Q: The target is a YugN-like family protein from Thermoactinomycetaceae: MRLLAKRITGIVCPRRVIDQTLTSQGFVRRRQHPPVYDIQIEDVASGTVYRLRIPTDSPHPDLGSSDETLLRLGPPSIRCNKSMKGHLRNQPIPSSVLTAANEKIAEIASYLRTPSYR

The starting antibody Fv, with heavy (HC) and light (LC) chains each numbered sequentially, is: VH: EVQLVQSGAEVKKPGSSVKVSCKASGYTSPYDIVHWVRQAPGQGLEWIGYIIPQYGLTKYAQKFQGRVTLTSDKSTSTAYMELSSLRSEDTAVYYCARGDITYAIPVVWGQGTTVTVSS VL: DIQMTQSPSSLSASVGDRVTITCRASEHVYNLVSWYQQKPGKVPKLLIYNADELEEGVPSRFSGSGSGTDFTLTISSLQPEDVATYYCQHTYDPPFTFGQGTRLEIK

In silico complex, binder last:
């Protein structure tokens, strides 16, 4: 199982829409420039916490940073925040964590995708 | 459902300008993006630029920067491309194409407008 | 500017053949590639977007694959009505350049 990053990579929406959608799904906006959105996902079995991160960039940087600017979603990534068992780690991401992350990605895609012209 | 109708063919002299219109009928969205693409006789597709009418935002291919101007009139759902300082190598069919800013993909295409530049 | 290079430039195949057209981006474009079909005398028609998503109304014999810099359009069983020129395009960073095209003919 892998992170289904392609489902949201490249989506362009107004910043306001991205903020509302991602925060409604539990993401926290970081104060990086351009903004980055993080959510923590706990593996209940191990207690290990993982971070799903969705970066953005500005396809029209000349507009500044108002709520009316356009942001583009970059590829999501996931990593371990810390190990409850110490330090032996290049372990794969647990399938339960990947499943939860992909469910979040699917929800975001559902809210942000507009039907194409027919 | 969305259809794009472009203005008619034009014959122009070198050094003049041409303005091509592209009117959308049927459903449109405030988040539309309008691309302009040209195709010289026997050649491939060449991207010129886009406009996002809701924001008045434009991007142009470097080759056309300074000669092309994209505008729109939201009240008539019409986009315009003006190309100035015409040369014989600007002879082509000019297409408009609309899509959604979410993916920025040319989805629905107009019928094309033939612009011929000759002395 | 990101360049899109198609291969081959032209190709001739028989009805029922599997046809593969490739497109290479000069820079990483993620999955933001579209494929178009242009039949003689007609306007371009969107076939595939986001590298592998089939546009509504497009026959299922068309498929796309790839990410990053290397992309492929496949026709699983060539039909007579598939005679056309095919173009790839990226829509990552403007300019949204097209490949030079691949002319497909039936033997």

A: All structures and outcomes here are computed predictions, untested by experiment.

Q: How does the mutant HC Ile101→Phe/Tyr103→Leu compare with the starting baseline?

A: It ranks far lower. In the baseline, HC Ile101 only grazes target Val12 and Leu70, while HC Tyr103 rests against target Ile11 and Arg113. The mutant has no reliable pose, and either substitution could be responsible.

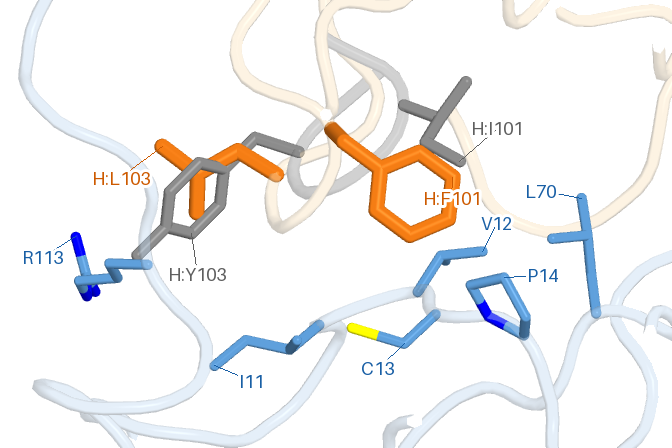
HC Ile101→Phe/Tyr103→Leu near target Ile11, Val12, Leu70 and Arg113, with old side chains gray, new ones orange and target residues blue. In every panel, a dashed line is a polar contact in that particular model; the text counts only contacts that most of the models share.

Q: What about HC Tyr103→Leu alone?

A: This also ranks far lower, without a dependable pose. Leucine keeps a hydrophobic side chain at this CDR-H3 position, but probably cannot replace the long, flat ring and hydroxyl that tyrosine offers target Ile11 and Arg113.

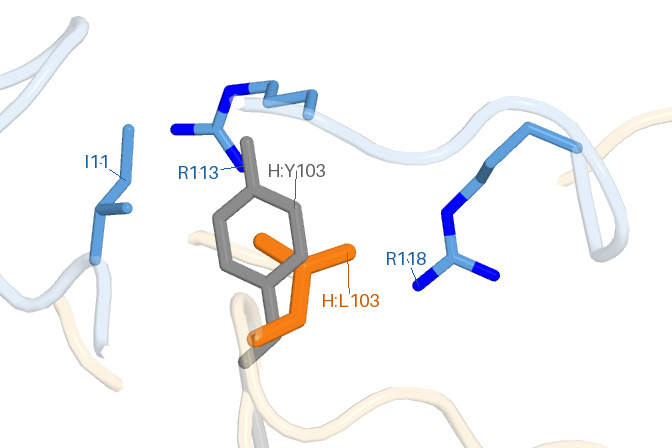
HC Tyr103→Leu beside target Ile11, Arg113 and Arg118.

Q: And HC Asp32→Ser/Gly99→Thr?

A: The mutant falls far below the baseline. HC Asp32, in CDR-H1, contacts target Tyr117 and hydrogen-bonds to it, and HC Gly99 brushes the same residue. Serine may be too short for that bond, or threonine may crowd the site; no trustworthy pose emerges to settle it.

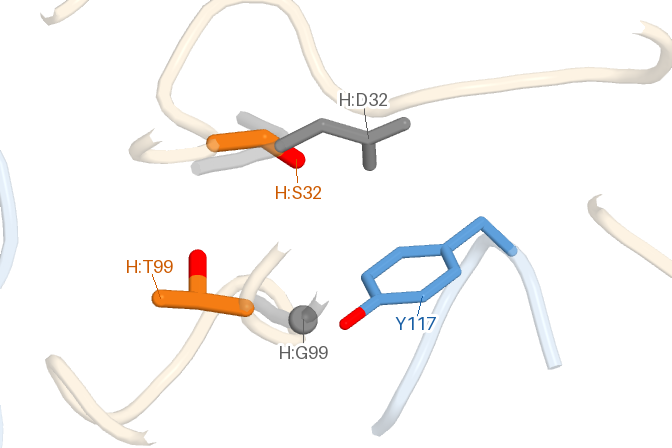
HC Asp32→Ser/Gly99→Thr around target Tyr117.

Q: What happens with HC Gly99→Asn/Thr102→Asn/LC Tyr92→Pro?

A: It ranks far lower. Besides HC Gly99, this alters HC Thr102, which touches target Ile11 and pairs backbone to backbone with target Val12, and LC Tyr92, which lies against target Arg72 and makes a backbone hydrogen bond to it. Proline removes the ring and restricts the CDR-L3 backbone, but with an uncertain pose and three changes, the cause stays open.

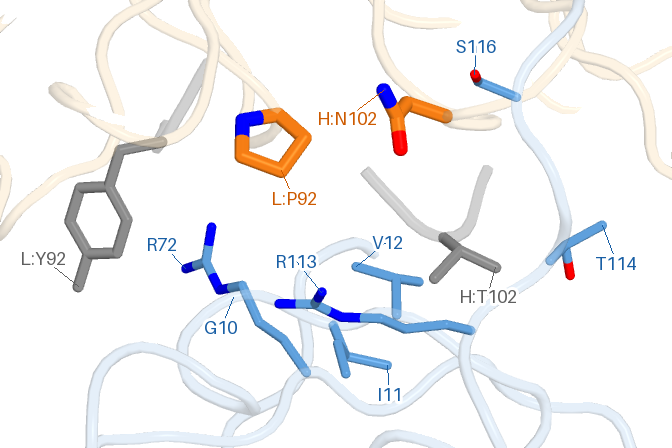
HC Thr102→Asn/LC Tyr92→Pro laid onto the baseline pose, near target Ile11, Val12 and Arg72.

Q: How does HC Asp100→Leu/Ile101→Phe fare?

A: It ranks far higher and becomes the baseline. HC Leu100 keeps aspartate's contact with target Thr114 and adds target Tyr117. Where isoleucine scarcely reached, HC Phe101 settles against target Val12, Pro14 and Leu70. HC Arg98 and Thr102 gain hydrogen bonds to target Tyr117 and Thr114 respectively, although HC Thr102 loses target Ile11.

Better coverage of nonpolar surface plausibly explains the gain, but the substitutions share the credit. The earlier drop with HC Phe101 probably came from the accompanying loss of HC Tyr103.

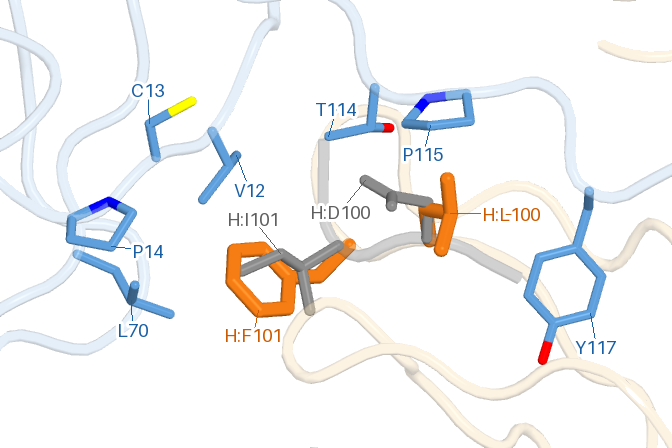
HC Asp100→Leu/Ile101→Phe among target Val12, Pro14, Leu70, Thr114 and Tyr117.

Q: What does HC Tyr50→His/LC Leu32→Ser do?

A: The ranking drops sharply. HC Tyr50, in CDR-H2, both leans on target His60 and hydrogen-bonds to it, while LC Leu32 covers target Gly10. Both replacements are smaller and more polar and may leave gaps, though the mutant cannot be placed with confidence.

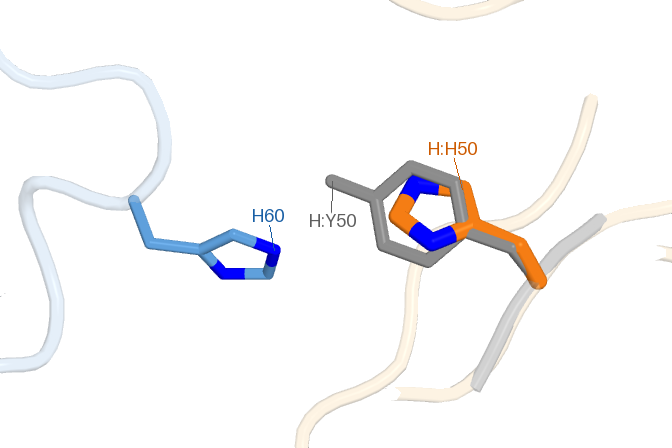
HC Tyr50→His laid onto the baseline pose beside target His60.

Q: And HC Tyr50→Glu?

A: Far lower too, with no settled pose. Glutamate can hydrogen-bond to a histidine, but it lacks the ring that meets target His60 and may bring a poorly accommodated charge into the interface.

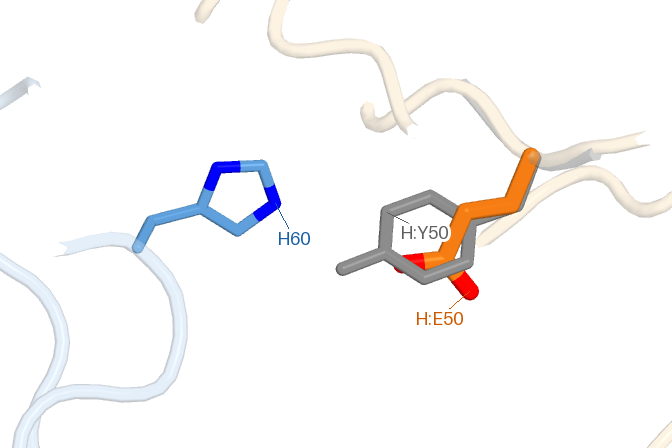
HC Tyr50→Glu laid onto the baseline pose next to target His60.

Q: Where does HC Leu100→Asp/Tyr103→Trp land?

A: Far below the baseline. It gives up the leucine against target Thr114 and Tyr117, along with the tyrosine that touches target Ile11 and now hydrogen-bonds to target Arg113. No reliable pose remains. The starting design tolerates HC Asp100, which casts suspicion on the bulkier tryptophan without isolating it.

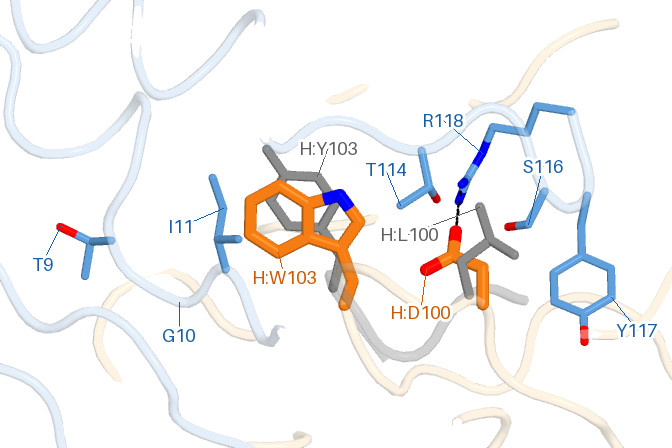
HC Leu100→Asp/Tyr103→Trp near target Ile11, Thr114 and Tyr117.

Q: What about HC Gly99→Asp?

A: It ranks far lower. The glycine makes only glancing contact with target Tyr117, so lost contacts hardly explain why the pose becomes uncertain. Given the threonine and asparagine mutants as well, CDR-H3 may lack room for a side chain here or need glycine's backbone freedom.

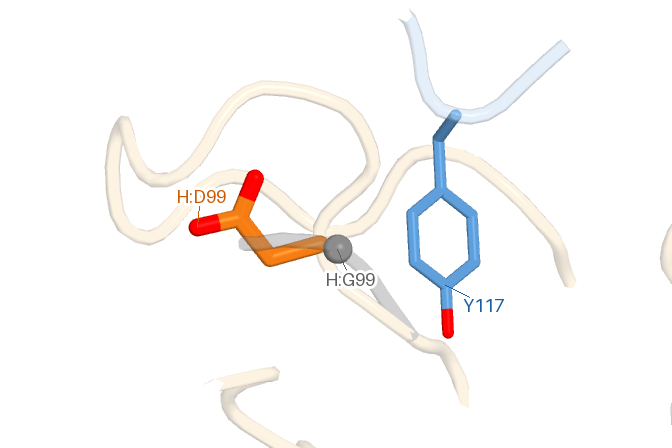
HC Gly99→Asp laid onto the baseline pose by target Tyr117.

Q: How does LC Tyr92→Trp compare?

A: This mutant ranks higher and is carried forward. Tryptophan preserves both the backbone hydrogen bond and the packing with target Arg72, and its broader ring may suit arginine's flat, charged group. The listed gains lie elsewhere: HC Tyr55 meets and hydrogen-bonds to target Glu68, and HC Lys59 bonds to the backbone of target Pro59, while LC Leu32 leaves target Gly10. A small shift of the whole interface may therefore contribute.

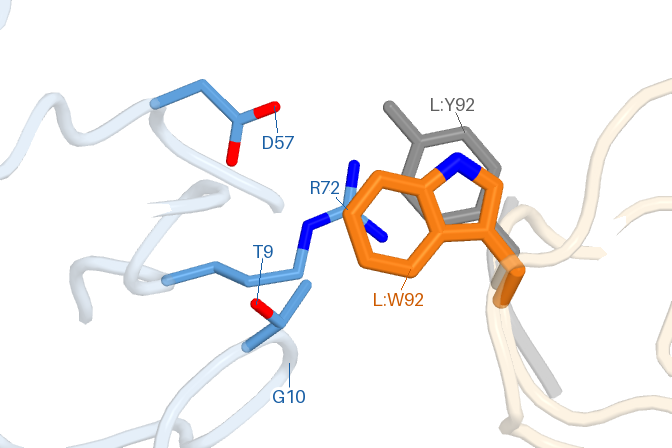
LC Tyr92→Trp with target Thr9, Gly10 and Arg72.

Q: And HC Ala104→Tyr?

A: The ranking is essentially unchanged, so the baseline stays. Alanine has no consistent target contact, whereas tyrosine reaches target Val12. HC Phe101 and Thr102 already engage that residue, so another contact may add little.

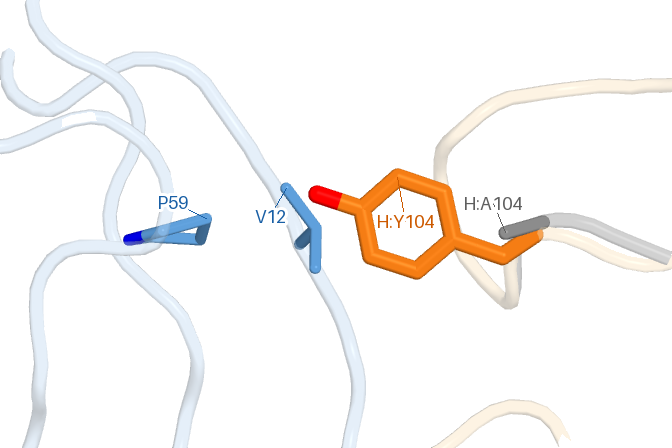
HC Ala104→Tyr near target Val12 and Pro59.

Q: What follows from HC Tyr103→Arg?

A: A far lower ranking. In this baseline, HC Tyr103 nestles against target Gly10, Ile11 and Arg113 and hydrogen-bonds to the backbone of target Arg7. Arginine yields no dependable pose. Like leucine, it lacks the aromatic ring, and it would also put positive charge near target arginines.

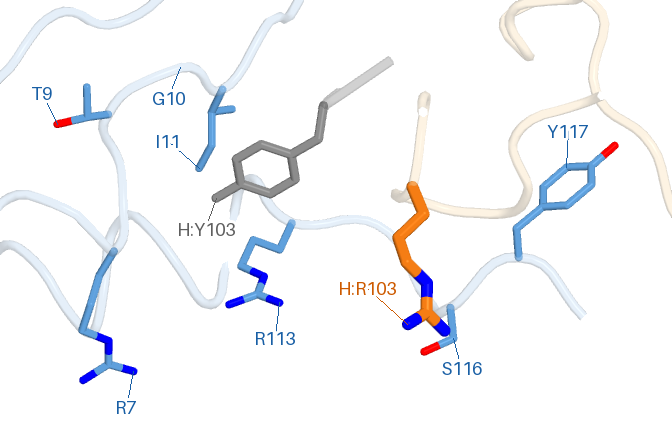
HC Tyr103→Arg laid onto the baseline pose among target Arg7, Gly10, Ile11 and Arg113.

Q: What about HC Leu100→Ser/LC Trp92→Phe?

A: The pair ranks far lower. Serine shrinks the side chain lying on target Tyr117, and phenylalanine offers target Arg72 a smaller ring. Either could matter, but the mutant's pose is too uncertain to show which.

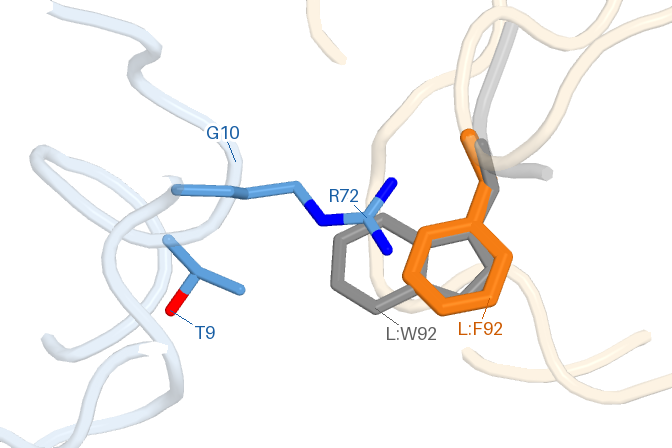
LC Trp92→Phe near target Thr9, Gly10 and Arg72.

Q: How does LC Tyr30→Trp do?

A: It ranks lower. Both rings contact target Thr9 and Pro75, but three contacts vanish elsewhere: HC Thr102 with target Ile11, which the baseline has regained, HC Tyr103 with target Gly10, and the salt bridge from LC Glu53 to target Arg113. The larger CDR-L1 ring may nudge the target out of position.

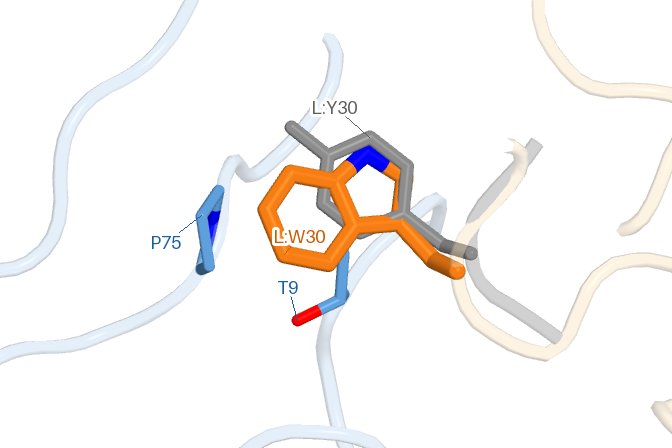
LC Tyr30→Trp against target Thr9 and Pro75.

Q: And HC Thr28→Ile/LC Asn31→Gln/Pro94→Ala?

A: It ranks higher, and all three substitutions join the baseline. LC Asn31 only skims target Lys6 and Thr9; glutamine, one carbon longer, hydrogen-bonds to the backbone of both and lies along Lys6. HC 28 and LC 94 have no steady target contact before or after. Glutamine's reach is the likeliest explanation, though indirect effects of the other two cannot be excluded.

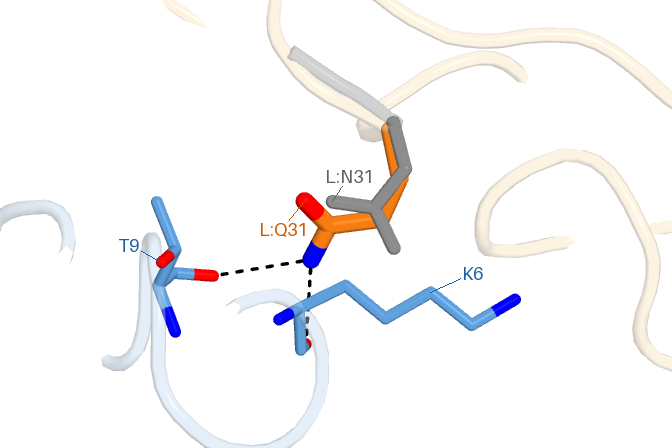
LC Asn31→Gln beside target Lys6 and Thr9.

Q: What does HC Tyr55→Trp/LC Tyr30→Leu/Asn50→Gln give?

A: A mutant that ranks far lower. HC Trp55 retains target Leu70 but loses tyrosine's contact and hydrogen bond with target Glu68. LC Leu30 still meets target Thr9 and Pro75, and LC 50 trades a faint touch on target Arg113 for one on target Lys6. LC Gln31 also loses its bond to the Lys6 backbone. The missing hydrogen bonds may explain the fall, but no single substitution can be blamed.

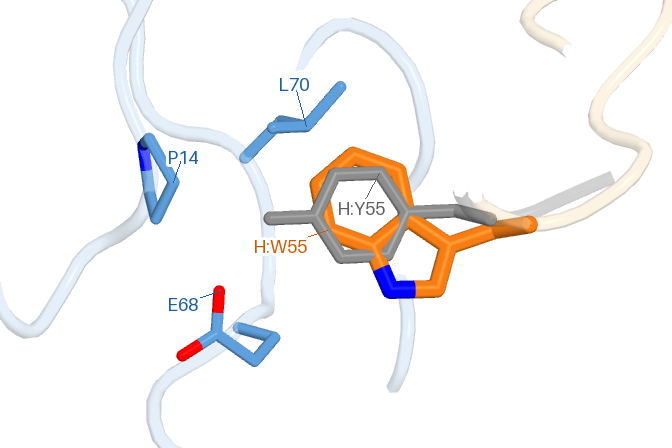
HC Tyr55→Trp near target Pro14, Glu68 and Leu70.

Q: How about HC Tyr31→Lys/Tyr50→Ser/Phe101→Trp?

A: This one ranks lower. HC Lys31 keeps target Thr114 but loses Pro14, and HC Ser50 no longer holds target His60. HC Trp101 covers the same target residues as phenylalanine, while HC Leu57 slips off target Leu70. HC Ile52 now touches target His60, perhaps partly compensating, so a pose can survive without HC Tyr50.

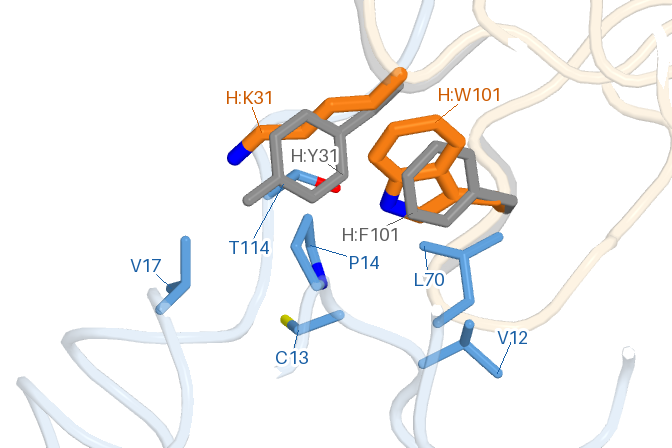
HC Tyr31→Lys/Phe101→Trp near target Val12, Pro14, Leu70 and Thr114.

Q: Which design is best overall?

A: The one carrying HC Thr28→Ile/Asp100→Leu/Ile101→Phe and LC Asn31→Gln/Tyr92→Trp/Pro94→Ala. It ranks far higher than the start and has a confidently predicted interface.

Its sequences are: VH: EVQLVQSGAEVKKPGSSVKVSCKASGYISPYDIVHWVRQAPGQGLEWIGYIIPQYGLTKYAQKFQGRVTLTSDKSTSTAYMELSSLRSEDTAVYYCARGLFTYAIPVVWGQGTTVTVSS VL: DIQMTQSPSSLSASVGDRVTITCRASEHVYQLVSWYQQKPGKVPKLLIYNADELEEGVPSRFSGSGSGTDFTLTISSLQPEDVATYYCQHTWDAPFTFGQGTRLEIK

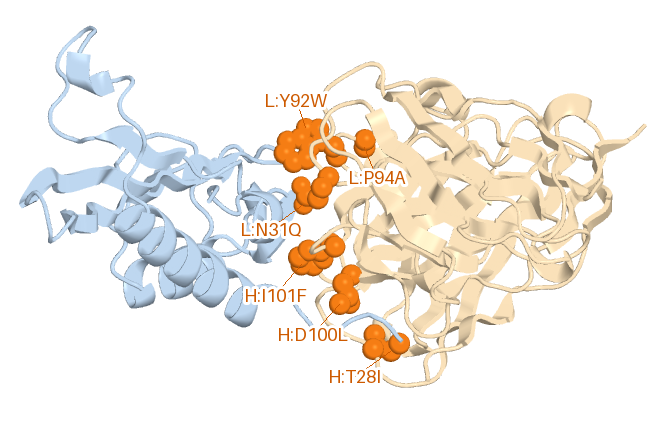
The final complex, with the target pale blue, the binder pale orange and side chains that differ from the start as orange spheres.

Q: What does this target want from a binder?

A: The predictions favor a hydrophobic CDR-H3, with HC Leu100 on target Tyr117 and HC Phe101 across target Val12, Pro14 and Leu70. They also favor keeping HC Gly99, the backbone pairing of HC Thr102 with target Val12, and HC Tyr103 beside target Ile11 and Arg113.

Around that core, they favor tyrosines at HC 50 and 55 for packing and hydrogen bonds with target His60 and Glu68 respectively, LC Trp92 on target Arg72, and LC Gln31 reaching the target backbone at Lys6 and Thr9. Acidic LC residues 52, 53, 56 and 93 form modelled salt bridges with target Lys6, Arg113, Arg118 and Arg72, in that order.

The predictions disfavor replacing HC Gly99, Tyr50 or Tyr103, and extra bulk is no general remedy: it ranks lower at LC 30 and adds nothing at HC 104.